Q: The target is a CARD domain-containing protein from the Parcubacteria group.

Target sequence: MIDDKDIEKLEESLVTKKEFEGLMEVVAMKDDLKKYATKDDVVEFKDEILKGQDEIIGKLDKLLGEKTMGDAQDKRKTKILEIHNNALKSNKILSEKDSAEIDNLRVF

Starting minibinder: SDEELVEAFFRDARRLIAAQQRLLAVLSRVQRQKDEAIASGGDDDDVARVFEENSEALESAYDAVAEAYKEFLRSARRLAQ

This is the structural model for those sequences.
């Protein structure tokens, strides 16, 4: 299943856009290239690769954005439960047994 | 040779673009299936099933892009030296 770890793995294998563009500029200016291709050929492939990367990231963000909203809701629910639990403990409403049982669930 | 370096650069650029296109196709299919599940009244379990059913294709396409990208950078750096 694709998740945030899969995205992080891909991003770790990539260079920055600035570094990538710099490398393509150096390649485009090589005199040896001029015998076999044009500067415009290098720019065309650079632009197409960057476009593909942007489209991939955009589709992943859209797919994961909905998952992230669900995760954000889960985090908010967990935080609310933690606040309720702390208030119940502070006011000595929970028995020691119930308090220990909640702690052992390790929700928060 | 210079010719071999230039040929490798453009070969690897095309391979990277092709890998990107394959991943984009898989992502588009997953999005379409997710949209269809939601439109049919599906819940979070139905959406999770869409991701699970496409998990192998997603991982394979993702790995192919990562590998093609590494190969392309290697070829580009050799040419840039």
């Amino acid at each position: 299943m694709i998740d945030d770890k899969d995205i992080e793995k891909l991003e770790e294998s990539l260079v920055t856009k600035k570094e990538f563009e710099g490398l393509m500029e150096v390649v485009a200016m090589k005199d040896d290239l001029k015998k076999y291709a044009t500067k415009d050929d290098v720019v065309e492939f650079k632009d197409e690769i960057l476009k593909g990367q942007d489209e991939i990231i955009g589709k992943l963000d859209k797919l994961l954005g909905e998952k992230t909203m669900g995760d954000a809701q889960d985090k908010r629910k967990t935080k609310i439960l933690e606040i309720h639990n702390n208030a119940l403990k502070s006011n000595k409403i929970l028995s020691e047994k119930d308090s220990a049982e909640i702690d052992n669930l390790r929700v928060f | 040779s210079d010719e071999e370096l230039v040929e490798a650069f453009f070969r690897d650029a095309r391979r990277l673009i092709a890998a990107q296109q394959r991943l984009l196709a898989v992502l588009s299919r997953v999005q379409r299936q997710k949209d269809e599940a939601i439109a049919s009244g599906g819940d979070d379990d139905d959406v999770a099933r869409v991701f699970e059913e496409n998990s192998e294709a997603l991982e394979s396409a993702y790995d192919a892009v990562a590998e093609a990208y590494k190969e392309f950078l290697r070829s580009a750096r050799r040419l840039a030296q």

A: Every structure and change in binding described here is a computed prediction, not a measurement.

Q: Does Leu27→Ile/Ala66→Ile strengthen the binder's hold on the target?

A: Yes, predicted binding strengthens, and this design becomes the parent. In the binder's second helix, Ala66 only grazes the target's Leu10 and Ser13, whereas isoleucine rests against Leu10. In the first helix, Ile27 keeps the target's Lys59 and Leu60 but loses Ile56. Filling space beside a hydrophobic leucine plausibly helps, though neither mutation is tested alone.

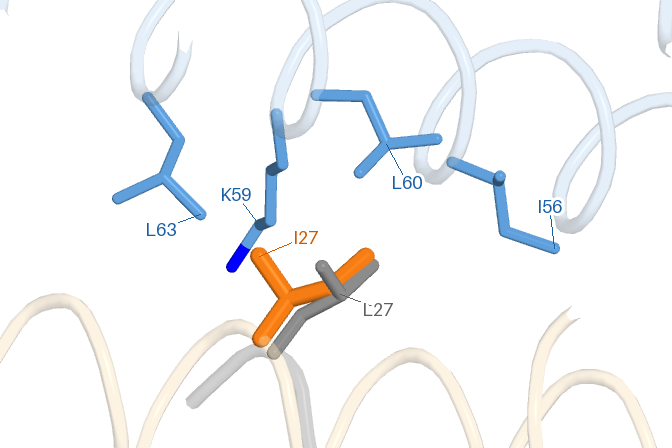
Leu27→Ile, with the old side chain gray, the new one orange, and target residues Ile56, Lys59, Leu60 and Leu63 blue. Throughout, dashed lines are the polar contacts of just the one model drawn; the text goes by what most predictions agree on, which may be fewer bonds.

Q: Is Phe9→Leu/Gln20→Lys an improvement or a regression over the parent?

A: A large predicted regression, so the parent stays. In the first helix, Phe9 lies against the target's Met24, Val27 and Val42, while Gln20 hydrogen-bonds to the backbone of target Ile49 and touches Gly52 and Ile56. The variant cannot be placed reliably, so its contacts are unknown. Losing the ring or putting a charge in a snug site could each be responsible.

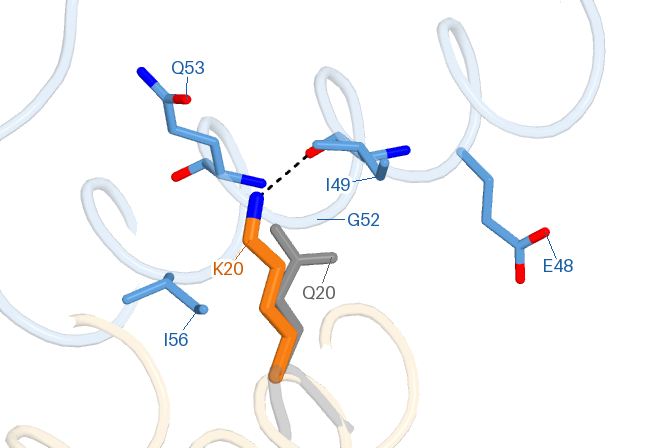
Gln20→Lys beside target Ile49, Gly52 and Ile56.

Q: Good or bad for binding: Glu3→Leu/Leu79→Phe?

A: Neither, by prediction, and the pair is dropped. At the binder's N-terminal end, leucine meets the target's Tyr36 as glutamate does. Near the other end, Phe79 keeps target Val27 and adds Lys30 and Leu33, with a backbone hydrogen bond to Lys30. The binder's Val6 loses Leu33, however, so the ring may partly be trading one contact for another.

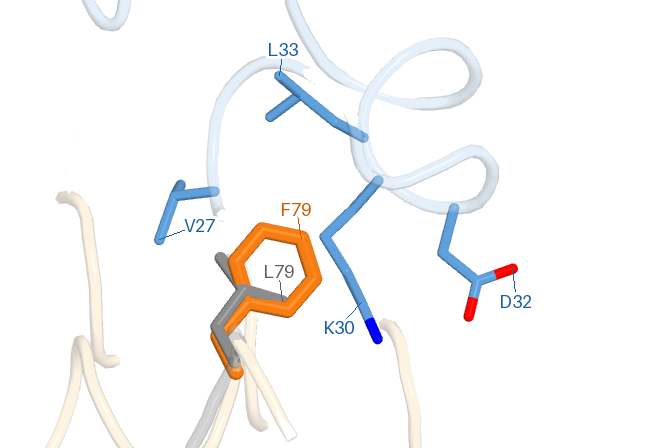
Leu79→Phe beside target Val27, Lys30 and Leu33.

Q: Is Val30→Trp/Tyr69→Val worse at binding than the parent?

A: No, they are predicted to be comparable, and the parent stands. Trp30, in the first helix, extends from the target's Leu63 to Leu64. Val69, in the second, keeps target Leu14 and exchanges Phe20 for Ser13. The effects might cancel, or both might be small.

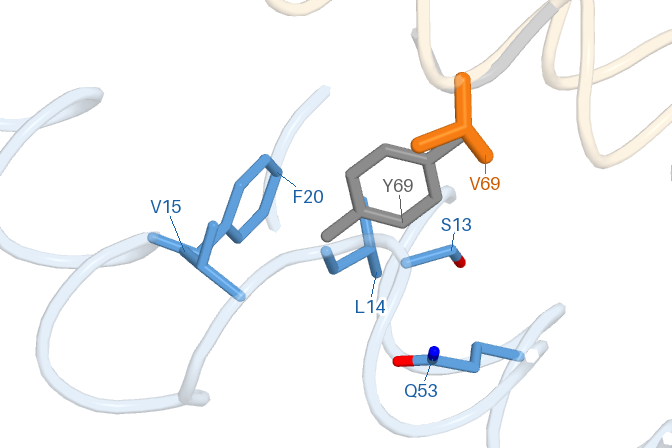
Tyr69→Val beside target Ser13, Leu14 and Phe20.

Q: Is Phe10→Trp/Leu58→Gln likely to hurt the interaction?

A: Yes, it is expected to hurt, and is set aside. The first helix's Phe10 nestles among the target's Leu33, Ala37, Asp41 and Phe45. Tryptophan keeps these and adds Val42, but the binder's Phe9 loses Val42 and its Arg14 loses Phe45, suggesting crowding. In the second helix, Gln58 still touches target Ile2, though a polar amide is a less natural partner for it than leucine.

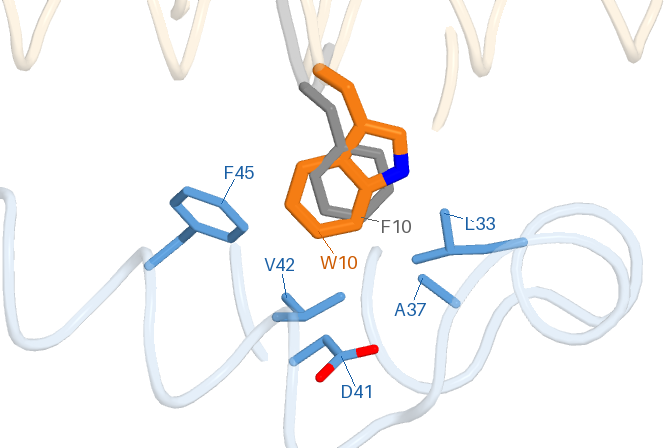
Phe10→Trp among target Leu33, Ala37, Asp41, Val42 and Phe45.

Q: Does Ser55→Val/Arg77→Met tighten binding?

A: No, modelled binding stays roughly where it was, so neither is kept. Both sit in the second helix. Valine replaces serine's hydrogen bond to the backbone of target Met1 with a nonpolar contact. Methionine leans on the target's Leu23 as arginine does, perhaps because both offer a long hydrocarbon stretch.

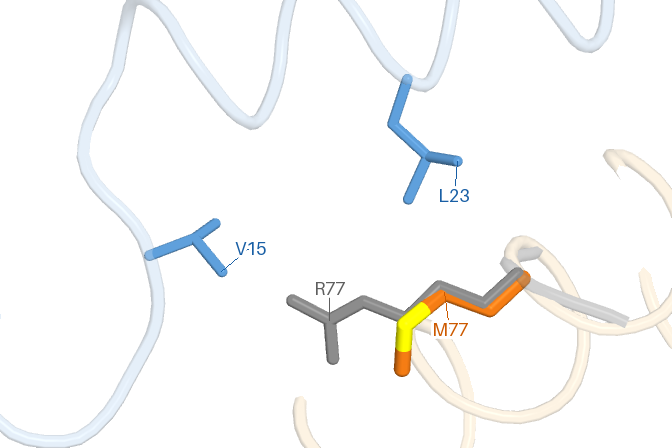
Arg77→Met near target Val15 and Leu23.

Q: Is Leu73→Val a step forward or back?

A: Neither; it is predicted to perform on par, and leucine stays. Leu73, in the second helix, touches the target's Val15 and Phe20, while the shorter valine merely brushes target Leu23. The binder's Tyr69 picks up Val15, including a backbone hydrogen bond, which may compensate.

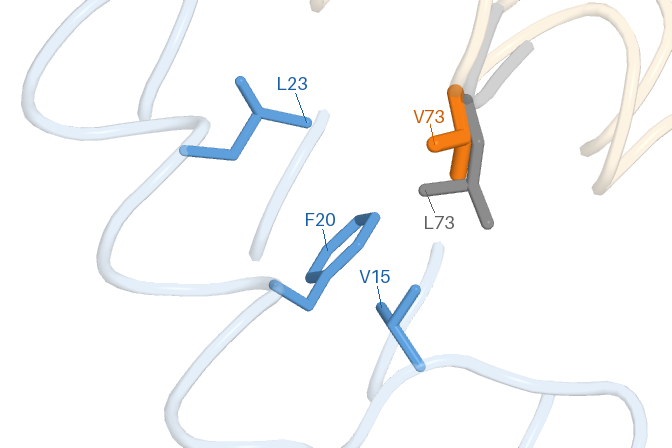
Leu73→Val near target Val15, Phe20 and Leu23.

Q: Is Glu52→Arg/Leu73→Phe good or bad for binding?

A: Neither in the prediction, leaving the parent unchanged. Position 52, in the second helix, hardly reaches the target's Met1 with either charge. Phe73 retains target Val15 and Phe20 and adds Leu23, while the binder's Tyr69 loses Phe20. Position 73 appears to accept hydrophobic side chains of quite different sizes.

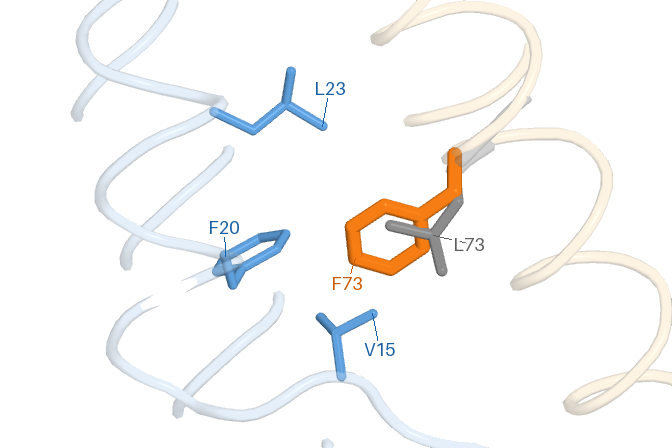
Leu73→Phe beside target Val15, Phe20 and Leu23.

Q: Does Tyr62→Met bind worse than the parent?

A: No, it is predicted to bind better and becomes the new parent. Midway along the second helix, tyrosine touches the target's Ile2, Asp6 and Leu10, hydrogen-bonding to the backbone of the last two. Methionine gives up those bonds, keeps Ile2 and Asp6, and reaches target Leu60. The binder's Asp63 also gains a salt bridge to target Lys9. A flexible nonpolar chain may fit this largely hydrophobic site better than a rigid ring.

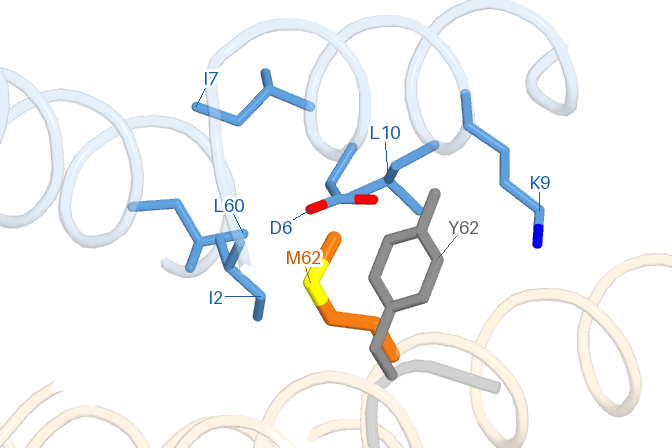
Tyr62→Met among target Ile2, Asp6, Leu10 and Leu60.

Q: Would Ile27→Val/Gln81→Met harm the interaction?

A: No, the computed interaction stays about the same, and the pair is not adopted. Val27 touches the target's Lys59 and Leu60 just as isoleucine does. The binder's last residue, 81, keeps its backbone hydrogen bond to target Lys30, which apparently does not depend on this side chain.

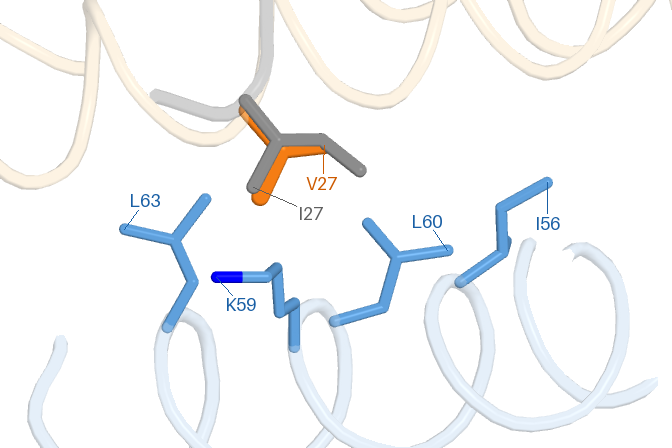
Ile27→Val beside target Lys59 and Leu60.

Q: Does Phe51→Trp/Tyr69→Asn strengthen the hold on the target?

A: Yes, predicted binding is stronger, making this the parent. Both mutations lie in the second helix. Trp51 covers the target's Leu63 and Lys67, like phenylalanine but with a broader ring. Asn69 still touches target Ser13 and Leu14, trading tyrosine's hydrogen bond to the Val15 backbone for one to Ser13. The binder's Val65 gains target Leu10, although the Asp63 salt bridge disappears. A compact amide may suit the serine, but the credit cannot be divided.

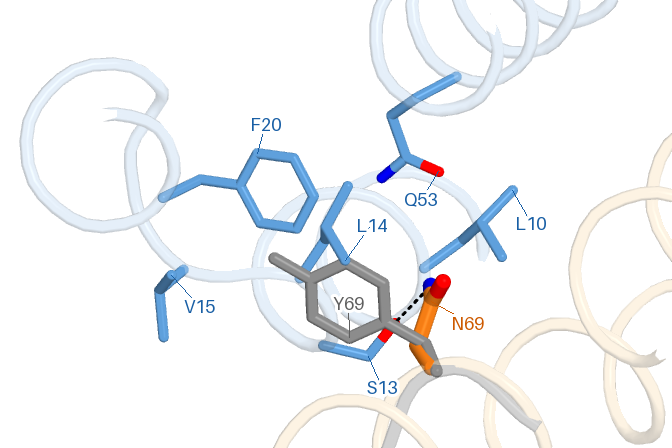
Tyr69→Asn beside target Ser13, Leu14 and Val15.

Q: Is Glu7→Gln/Phe10→Val an improvement or a regression?

A: A severe regression in the prediction, and it is discarded. In the first helix, position 7 has no lasting target contact with either residue. Val10 reaches only the target's Phe45, abandoning Leu33, Ala37 and Asp41. The underfilled pocket is the likelier cause.

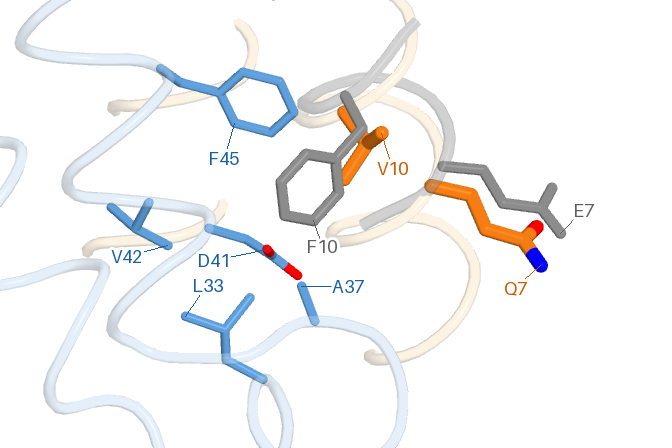
Glu7→Gln/Phe10→Val, shown with target Leu33, Ala37, Asp41 and Phe45.

Q: Good or bad: Phe10→Val/Arg14→Lys?

A: Very bad for predicted binding, so the parent remains. One helical turn from position 10, Lys14 preserves arginine's contact with the target's Phe45, while Val10 again loses everything except Phe45. Two large drops sharing this valine, each with a mild companion mutation, point strongly to the missing ring.

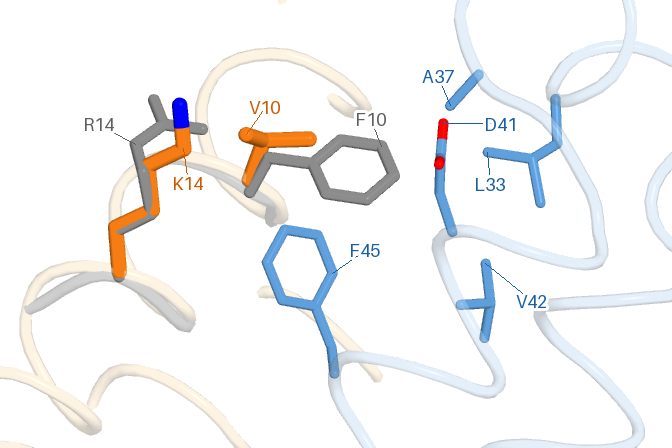
Phe10→Val/Arg14→Lys, shown with target Leu33, Ala37, Asp41 and Phe45.

Q: Is Asp44→Glu/Ala76→Lys a weaker binder than the parent?

A: Yes, it is predicted to be weaker and is not kept. Early in the second helix, Glu44 preserves aspartate's salt bridge to the target's Lys77 and its proximity to the like-charged Asp74. Late in that helix, Lys76 keeps target Leu23 and adds a salt bridge to Glu19. These contacts do not explain the decline, although the binder's Phe9 losing target Met24 and its Val6 losing Leu33 hint at disturbed packing.

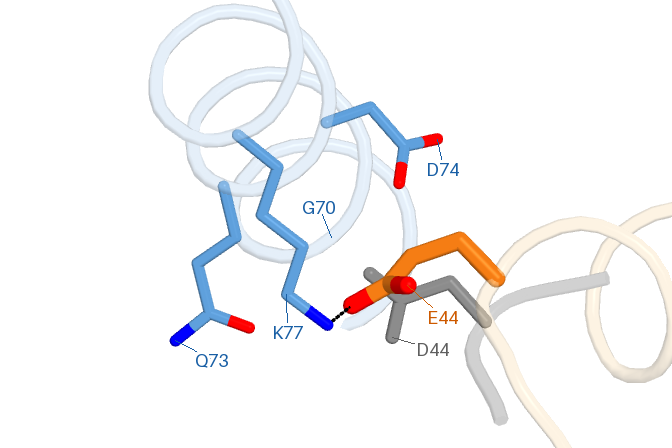
Asp44→Glu near target Asp74 and Lys77.

Q: Is Leu16→Lys/Leu23→Tyr likely to hurt binding?

A: Yes, it is expected to hurt badly, and both first-helix leucines stay. Lys16 still touches the target's Ile49 and gains a hydrogen bond to Gln53, but brings a charge against a hydrophobic surface. Tyr23 keeps target Ile56 and extends to Leu60, which the binder's Met62 loses. Burying the charge or crowding the methionine could outweigh the added contacts.

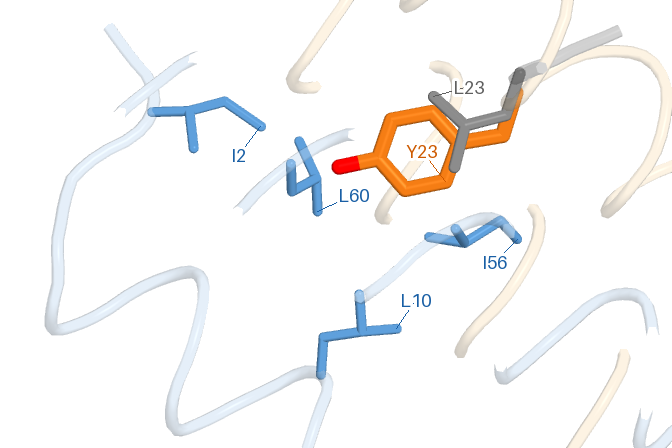
Leu23→Tyr beside target Ile56 and Leu60.

Q: Does Phe9→Ile/Ile66→Trp improve the grip on the target?

A: No, modelled binding gets weaker, so the parent is retained. Ile9 leaves the target's Met24, Val27 and Val42 for its Leu23 and Phe45, and the binder's Val6 and Phe10 both lose target Leu33. Trp66 meets the same target residues as isoleucine: Lys9, Leu10 and Ser13. Both designs replacing Phe9 suffer, which suggests its ring matters, though neither isolates it.

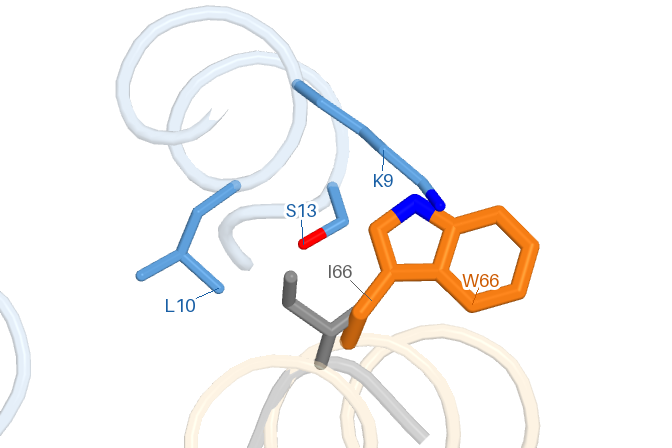
Ile66→Trp beside target Lys9, Leu10 and Ser13.

Q: Is Val6→Ala/Asn69→Lys an advance or a setback?

A: A large predicted setback, and it is dropped. In the first helix, Ala6 keeps the target's Tyr36 but no longer reaches Leu33. Lys69 stays against target Leu14 and hydrogen-bonds to Gln53 instead of Ser13. Valine at 69 was tolerated earlier without that serine bond, so the new charge or the gap at position 6 seems a likelier cause.

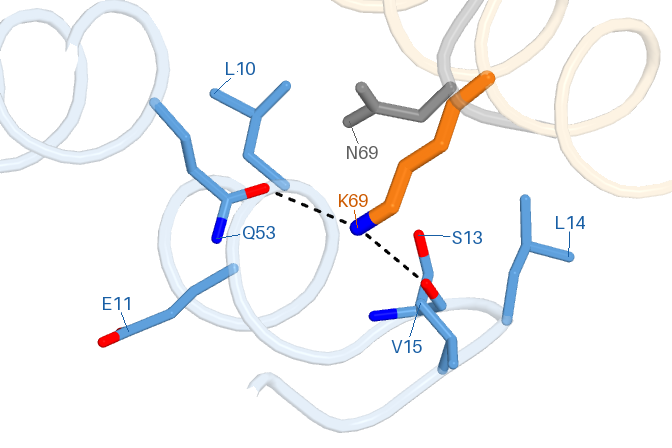
Asn69→Lys near target Ser13, Leu14 and Gln53.

Q: Which design is best overall?

A: The one carrying Leu27→Ile/Phe51→Trp/Tyr62→Met/Ala66→Ile/Tyr69→Asn. It is predicted to bind far better than the starting design, with a confidently modelled interface.

Final sequence: SDEELVEAFFRDARRLIAAQQRLLAVISRVQRQKDEAIASGGDDDDVARVWEENSEALESAMDAVIEANKEFLRSARRLAQ

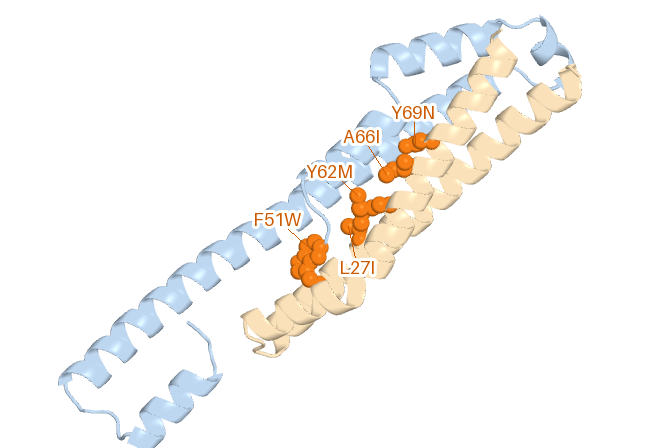
The final complex, with the target pale blue, the binder pale orange and side chains that differ from the start as orange spheres.

Q: What does this target want from a binder?

A: The predictions favor a long, mostly hydrophobic face across both helices. On the binder's first helix, they favor phenylalanine at 10, between the target's Leu33 and Phe45, and probably at 9, against its Met24, Val27 and Val42. The binder's Val6, Leu16, Gln20 and Leu23 look worth preserving, though each was changed only in a pair. A branched aliphatic residue suits 27, beside target Leu60.

On the second helix, the clearest preference is methionine over tyrosine at 62, near the target's Ile2, Leu10 and Leu60. Paired mutations support isoleucine at 66 against target Leu10, asparagine at 69 beside Ser13, and tryptophan at 51 over Leu63 and Lys67. Binder positions 3, 52, 55, 73, 77, 79 and 81 appear more forgiving.

The predictions argue against shrinking the two phenylalanines and, more tentatively, against bulky rings that crowd their neighbors or lysine at 16, 20, 69 or 76. An added hydrogen bond or salt bridge does not rescue a design whose hydrophobic packing is disturbed.